Client: The target is a velvet domain-containing protein from the fungus Stachybotrys, possibly just one domain of it. The site spans several strands and their neighbouring loops.

Target sequence: MPSASIVRQPPHRAPLNAPMSPQPSVELRVRNSQANAYYFCMAVLVDVHGQVIDKGLAGDNMPGGVAGRRSGNRTPITFEFVDLEVGVVCHCAIRIDIYLMDQTGSNLVAQVTTRDIEVCNN

Starting nanobody: EVQLVESGGGLVQPGGSLRLSCAASGVTSDTAIMGWFRQAPGKGREFVATHFSGERFSRTNYADSVKGRFTISRDNAGNSVYLQMNSLRAEDTAVYYCLFISDIVGGRIRIFTYWGQGTQVTVSS

Here is the predicted structure of the unmutated complex.
């Protein structure tokens, strides 16, 4: 069973309409035999109740996964974000939904949420 | 309602080149993944290349088996994706399927996946 974790958390406080620093990073650990498959993720902004804040997140929110060096019977697949911005004043978090793509379509295989982020007007 | 039209397949000798095209219609999202999977006889569909287009940034991903030989690109309008295939080998013989994945339809956050009908690429001497 694949497991996902946040490798780099976003900042506790982030600017409105500007790239956050640091950008989050997520790791999915898969069996070595599954490491050649295509994985991608989708980042969405969620409020304190877990409800999606529609169009609240801008930037490259659907990165593909990059396989790293295998470790034992598992291979890390890393999803790096580079330019995410939050476009609303909020107390929120980023939920990352991770998909495996096969001939039946995009299949959700993991879901992780960052720590809370406070986004303030400058 | 997204429709994908593939073209550019054919027969080519080893070491040759082909360029595949895929035009999407009915697209309403500024953010989408387009790309290519392929299916050789008797095998499952395998990943070839993808292009993500976001509001400010784009990214490409390639299967290890095609890195350095294949190049994915996308037109400025974002409705067409291309796969330039160079240094073709017999093992590249497959039906190539265009792929479209959208993260937003009508203001809702949903993943929608669409496939083309495929175009045959045959690499044979």
């Amino acid at each position: 069973m694949p497991s996902a974790s946040i490798v780099r958390q976003p900042p506790h406080r982030a600017p409105l309409n500007a790239p956050m620093s640091p950008q989050p990073s997520v790791e999915l650990r898969v069996r070595n035999s599954q490491a050649n498959a295509y994985y991608f993720c989708m980042a969405v902004l969620v409020d304190v109740h877990g409800q999606v804040i529609d169009k609240g997140l801008a930037g490259d929110n659907m990165p593909g996964g990059v396989a790293g060096r295998r470790s034992g019977n598992r291979t890390p697949i890393t999803f790096e974000f580079v330019d995410l911005e939050v476009g609303v004043v909020c107390h929120c978090a980023i939920r990352i939904d991770i998909y495996l793509m096969d001939q039946t379509g995009s299949n959700l295989v993991a879901q992780v949420t960052t720590r809370d982020i406070e986004v303030c007007n400058n | 309602e997204v429709q994908l039209v593939e073209s550019g397949g054919g027969l080519v000798q080893p070491g040759g080149s082909l360029r595949l095209s895929c035009a999407a219609s009915g697209v309403t999202s500024d953010t989408a993944i387009m790309g290519w999977f392929r299916q050789a006889p008797g095998k499952g569909r395998e990943f070839v290349a993808t292009h993500f287009s976001g509001e400010r940034f784009s990214r490409t991903n390639y299967a290890d088996s095609v890195k350095g030989r294949f190049t994915i690109s996308r037109d400025n309008a974002g409705n067409s994706v291309y796969l330039q295939m160079n240094s073709l080998r017999a093992e590249d013989t497959a039906v190539y399927y265009c792929l479209f994945i959208s993260d937003i339809v009508g203001g809702r956050i949903r993943i929608f996946t669409y496939w083309g009908q495929g175009t045959q690429v045959t690499v044979s001497s």

Consultant: Every structure and effect here is predicted, and none rests on a measurement. Each chain is numbered sequentially, without an antibody scheme. Each design is built on and compared with the incumbent, the best so far.

Client: True or false: D103A in the binder's CDR3 strengthens binding.

Consultant: True, predicted binding improves greatly, making this the incumbent. Asp103 lies against target Met42, while alanine touches both Met42 and Met62. Binder Val105 gains target Val44, though binder Ile109 and Ile111 lose Met42. Removing a charge from beside greasy methionines probably outweighs those losses.

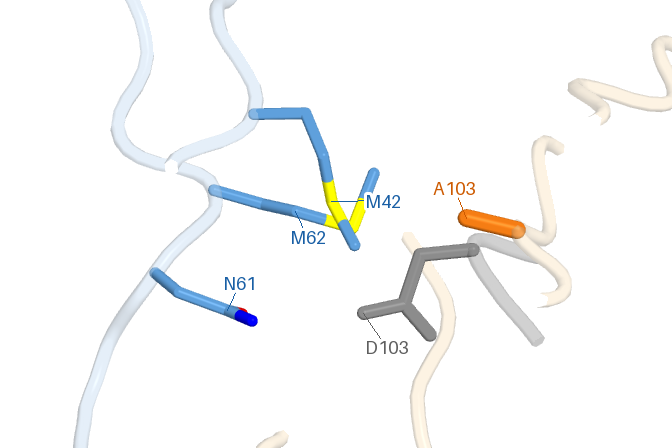
D103A, with the old side chain gray, the new one orange, and target Met42, Asn61 and Met62 blue. These views use one predicted model apiece and draw its polar contacts as dashes; some don't hold up in repeat predictions, and the text doesn't count them.

Client: Does G106L in CDR3 do anything to binding?

Consultant: Yes, it strengthens predicted binding and is carried forward. Glycine grazes target Val52 and Asp54, and leucine only grazes Asp54, so the benefit may come from reshaping the loop. Binder Gly107 gains a backbone hydrogen bond to Asp54, and binder Ile109 settles against target Met42 and Asp97.

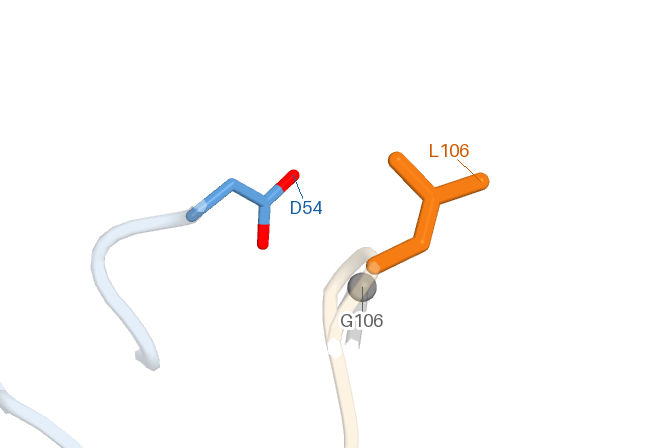
G106L beside target Asp54.

Client: Is the G107P version, one residue along, a better binder than the incumbent?

Consultant: No, it is predicted to be poorer. The backbone hydrogen bond to target Asp54 disappears, and proline finds no lasting contact. Its missing amide hydrogen and rigid ring are plausible causes.

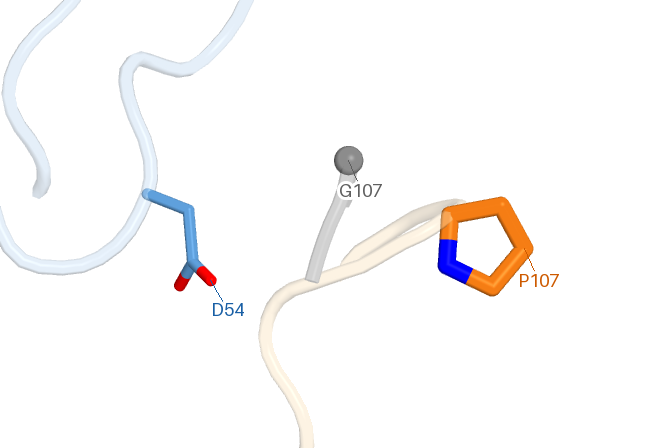
G107P beside target Asp54.

Client: Is I109F in CDR3 a gain-of-affinity mutation?

Consultant: No, it reduces computed affinity. Isoleucine rests on target Met42, Val44 and Asp97; phenylalanine keeps Met42 but trades the others for Tyr99. Binder Val105 also loses Val44, suggesting the ring fits these strands less well.

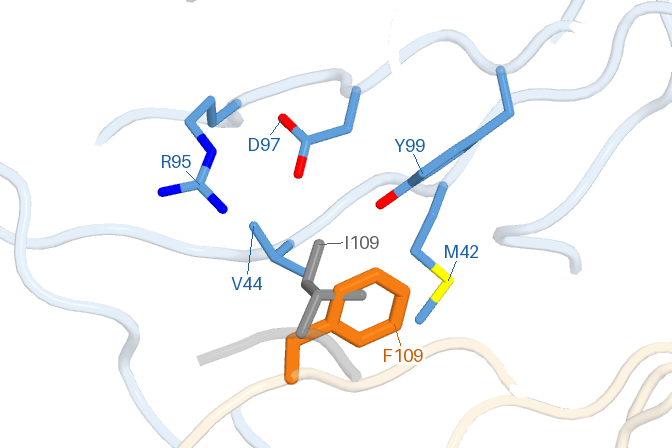
I109F with target Met42, Val44, Asp97 and Tyr99.

Client: True or false: G54R in CDR2 strengthens binding.

Consultant: False; predicted binding is essentially unchanged, so the incumbent stays. Glycine has no stable partner, whereas arginine hydrogen-bonds to the backbone of target Leu57 and Gly59 and touches target Asn61. The cost of immobilising and desolvating arginine may cancel that gain.

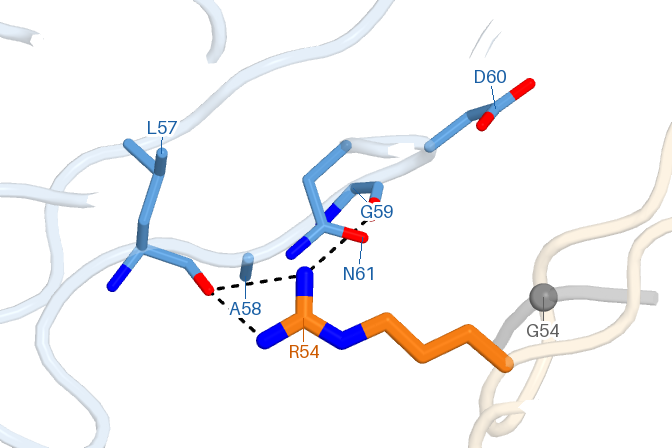
G54R with target Leu57, Gly59 and Asn61.

Client: Does I101H in CDR3 affect binding at all?

Consultant: Yes, it sharply weakens modelled binding. Both residues contact target Phe40 and Met101, but polar histidine probably suits that hydrophobic pair poorly. Binder Thr50 also loses its hydrogen bond to target Tyr38, and binder Trp115 loses Met101.

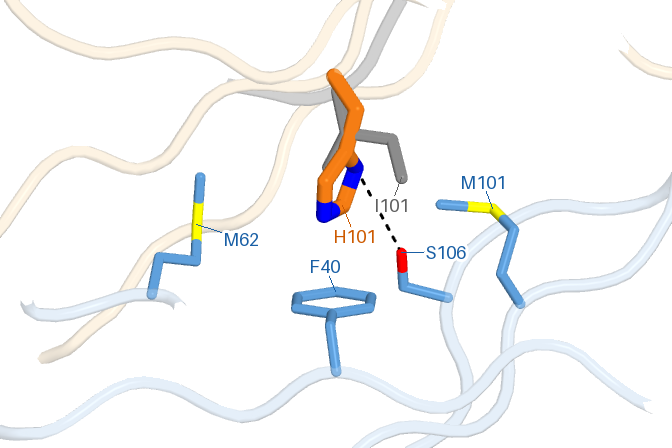
I101H with target Phe40 and Met101.

Client: Does L99K, also in CDR3, make a better binder than the incumbent?

Consultant: No, a far poorer one is predicted. Lysine still meets target Met101, as leucine does, but probably buries a charge to do so. The same contacts of binder Thr50 and Trp115 disappear.

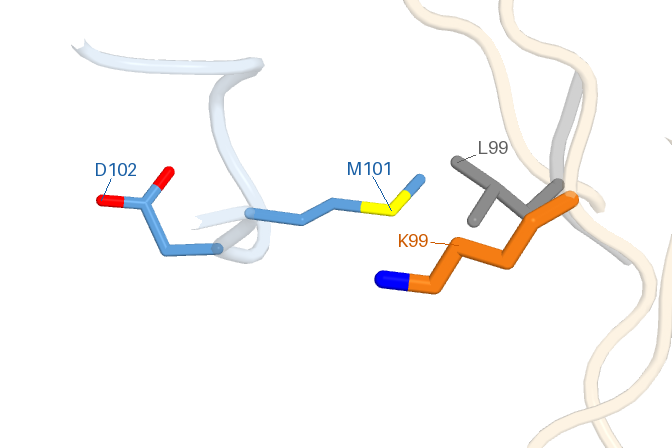
L99K with target Met101 and Asp102.

Client: Does F52W in CDR2 raise affinity?

Consultant: No, expected affinity is about the same. Either ring lies against target Asp60 and Met62, so the larger one apparently fits without adding anything.

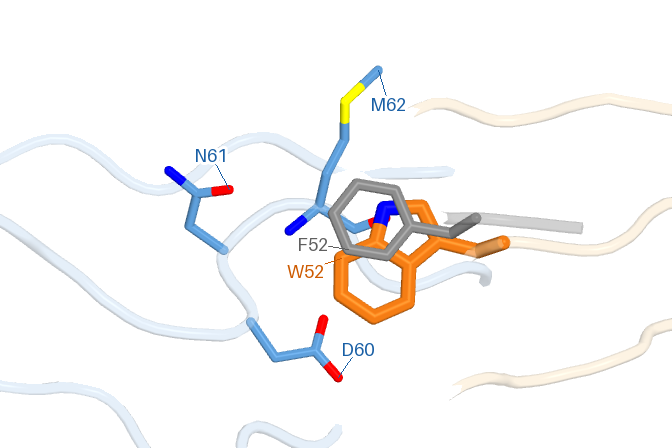
F52W with target Asp60 and Met62.

Client: True or false: I33L in CDR1 strengthens binding.

Consultant: False; predicted binding gets weaker. Isoleucine spans target Phe40 and Met62, while leucine reaches only Phe40. Binder Trp115 also loses a hydrogen bond to the backbone of target Gln103. The two side chains are similarly greasy, so branching seems to matter.

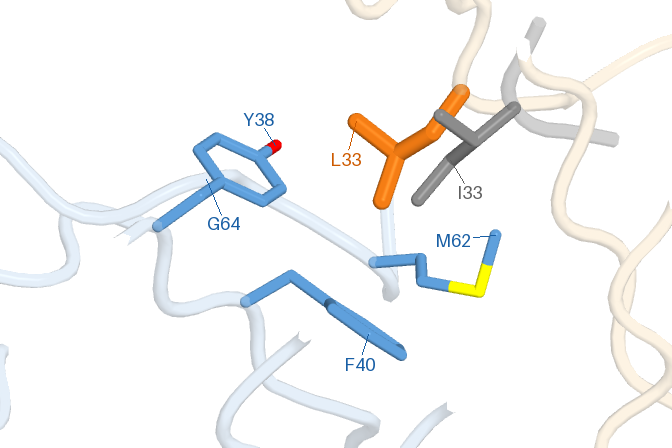
I33L with target Tyr38, Phe40 and Met62.

Client: Does G107R in CDR3 do anything to binding?

Consultant: Not really, it is predicted to be neutral. Arginine keeps glycine's backbone hydrogen bond to target Asp54 and adds no salt bridge. Set beside proline, this suggests the backbone is what counts here.

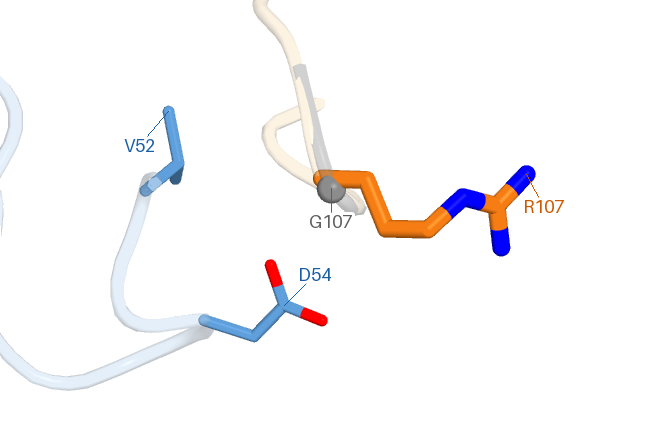
G107R with target Val52 and Asp54.

Client: Is the design with F57L in CDR2 a better binder?

Consultant: No, it is predicted to be on par with the incumbent. Phenylalanine's contact with target Asp83 gives way to one with Val82 and a backbone hydrogen bond to Asp60, apparently an even trade.

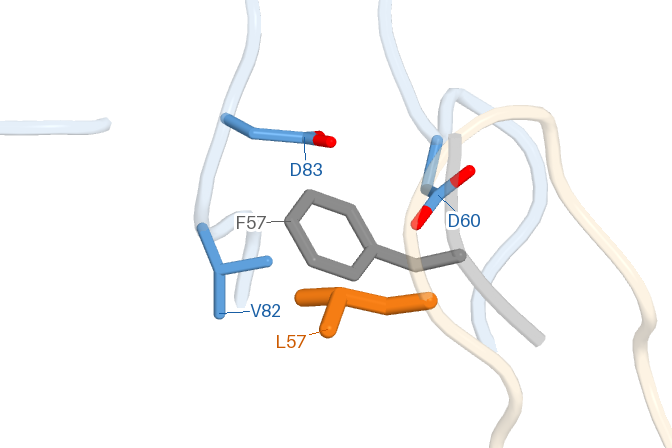
F57L with target Asp60, Val82 and Asp83.

Client: Is L99I in CDR3 a gain-of-affinity mutation?

Consultant: Yes, computed affinity improves, and this becomes the incumbent. Isoleucine keeps leucine's contact with target Met101. Binder Trp115 gains target Asp102, while binder Arg59 loses its salt bridge to target Asp60. Given the lysine result, the position seems to want a nonpolar residue, though the contacts do not clearly explain isoleucine's advantage.

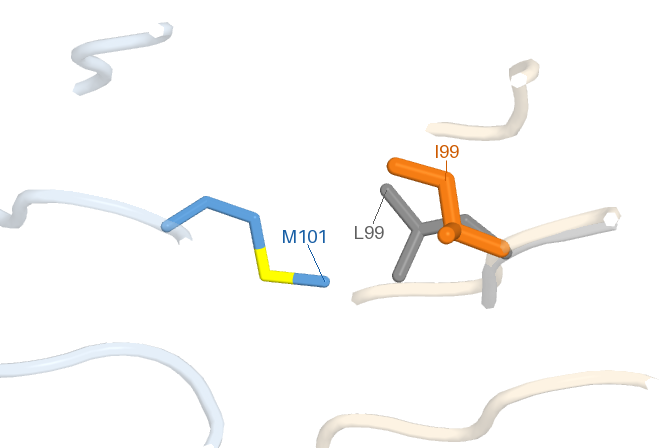
L99I beside target Met101.

Client: True or false: I111P in CDR3 strengthens binding.

Consultant: False; modelled binding gets much weaker. Proline keeps isoleucine's contacts with target Phe40 and Tyr99 and even adds Met42 and Ser106. However, binder Gly107 loses its bond to target Asp54, and binder Ile109 leaves target Asp97, so proline probably distorts the loop.

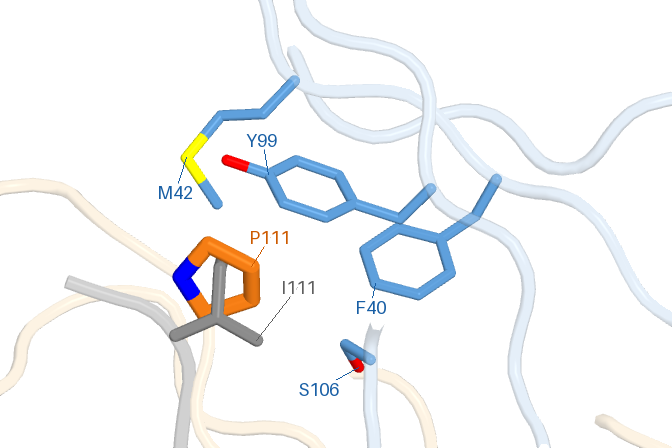
I111P with target Phe40, Met42, Tyr99 and Ser106.

Client: Does T31A in CDR1 change binding at all?

Consultant: Not really, the prediction is neutral. Neither threonine nor alanine holds a steady contact with the target, which may be why.

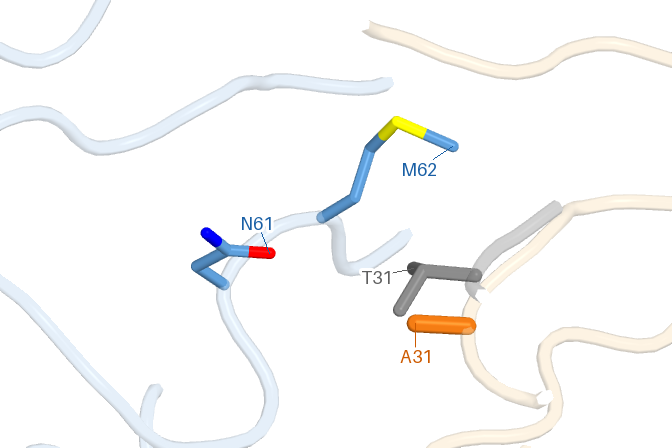
T31A with target Asn61 and Met62.

Client: Is the T31D version a better binder than the incumbent?

Consultant: No, they are predicted to be level. Aspartate finds no lasting partner either. Binder Arg59 regains its salt bridge to target Asp60, while binder Asn61 loses target Tyr38.

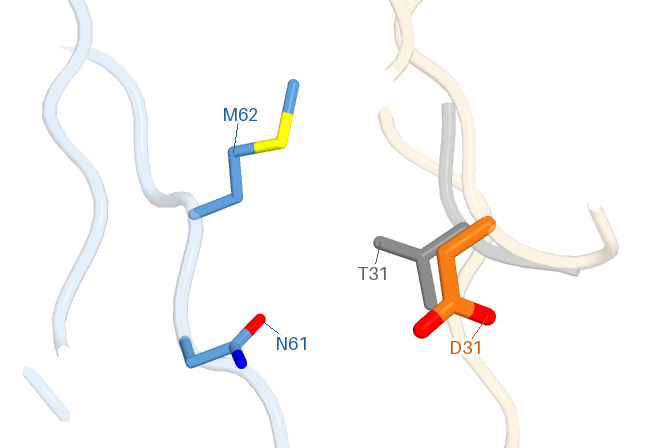
T31D with target Asn61 and Met62.

Client: Does R59K in CDR2 bring a gain in affinity?

Consultant: No, expected affinity is essentially unchanged. Arginine hydrogen-bonds to the backbone of target Glu80, whereas lysine merely brushes Gly64 and Val66. Binder Asn61 also loses target Tyr38 and Gly65, so these contacts seem dispensable.

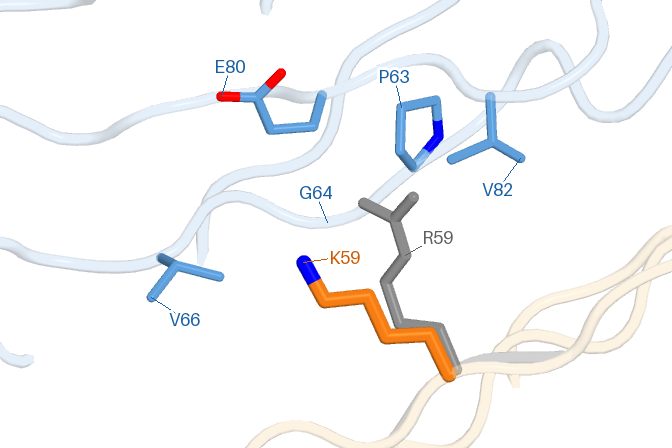
R59K with target Gly64, Val66 and Glu80.

Client: True or false: G107P strengthens binding now that the incumbent carries L99I.

Consultant: False; predicted binding again gets weaker. Binder Leu106 settles onto target Val52 and Asp54, but proline forfeits glycine's backbone bond to Asp54, probably the greater effect. Binder Ile109 and Trp115 also lose target Asp97 and Asp102, respectively.

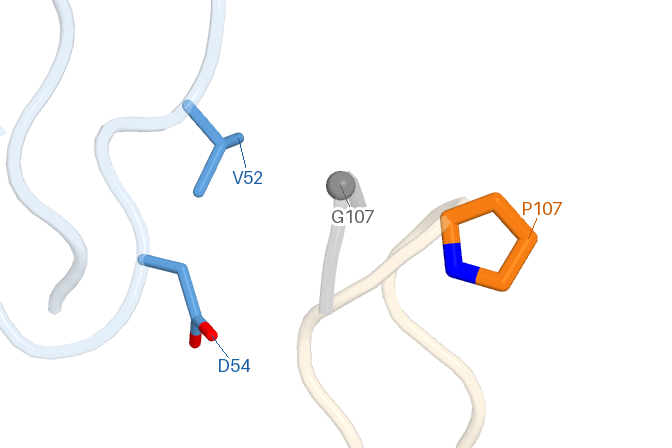
G107P with target Val52 and Asp54.

Client: Which design is best overall?

Consultant: The one carrying L99I/D103A/G106L. It is predicted to bind far better than the start, with a confidently modelled interface.

Final sequence: EVQLVESGGGLVQPGGSLRLSCAASGVTSDTAIMGWFRQAPGKGREFVATHFSGERFSRTNYADSVKGRFTISRDNAGNSVYLQMNSLRAEDTAVYYCIFISAIVLGRIRIFTYWGQGTQVTVSS

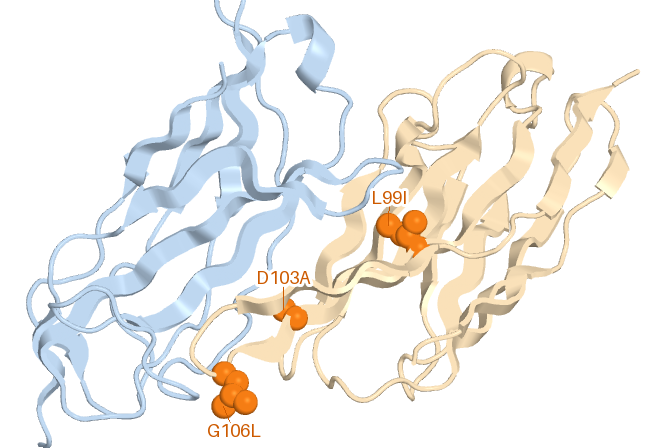
The final complex, with the target pale blue, the binder pale orange and the L99I/D103A/G106L side chains as orange spheres.

Client: What does this target want from a binder?

Consultant: The predictions favor well-fitted aliphatic side chains over target Phe40, Met42, Val44, Met62 and Met101. On the binder, that means isoleucine at 33, 99, 101, 109 and 111, and alanine at 103. They also favor leucine at 106 and a backbone at 107 able to hydrogen-bond to target Asp54. Binder Thr50 and Trp115 meet target Tyr38 and Met101, though no mutation tests them directly.

Binder positions 31, 52, 54, 57 and 59 tolerate the mutations tried without benefiting. The predictions argue against charged or polar residues at 99, 101 and 103, leucine at 33, a bulky ring at 109, and proline at 107 or 111.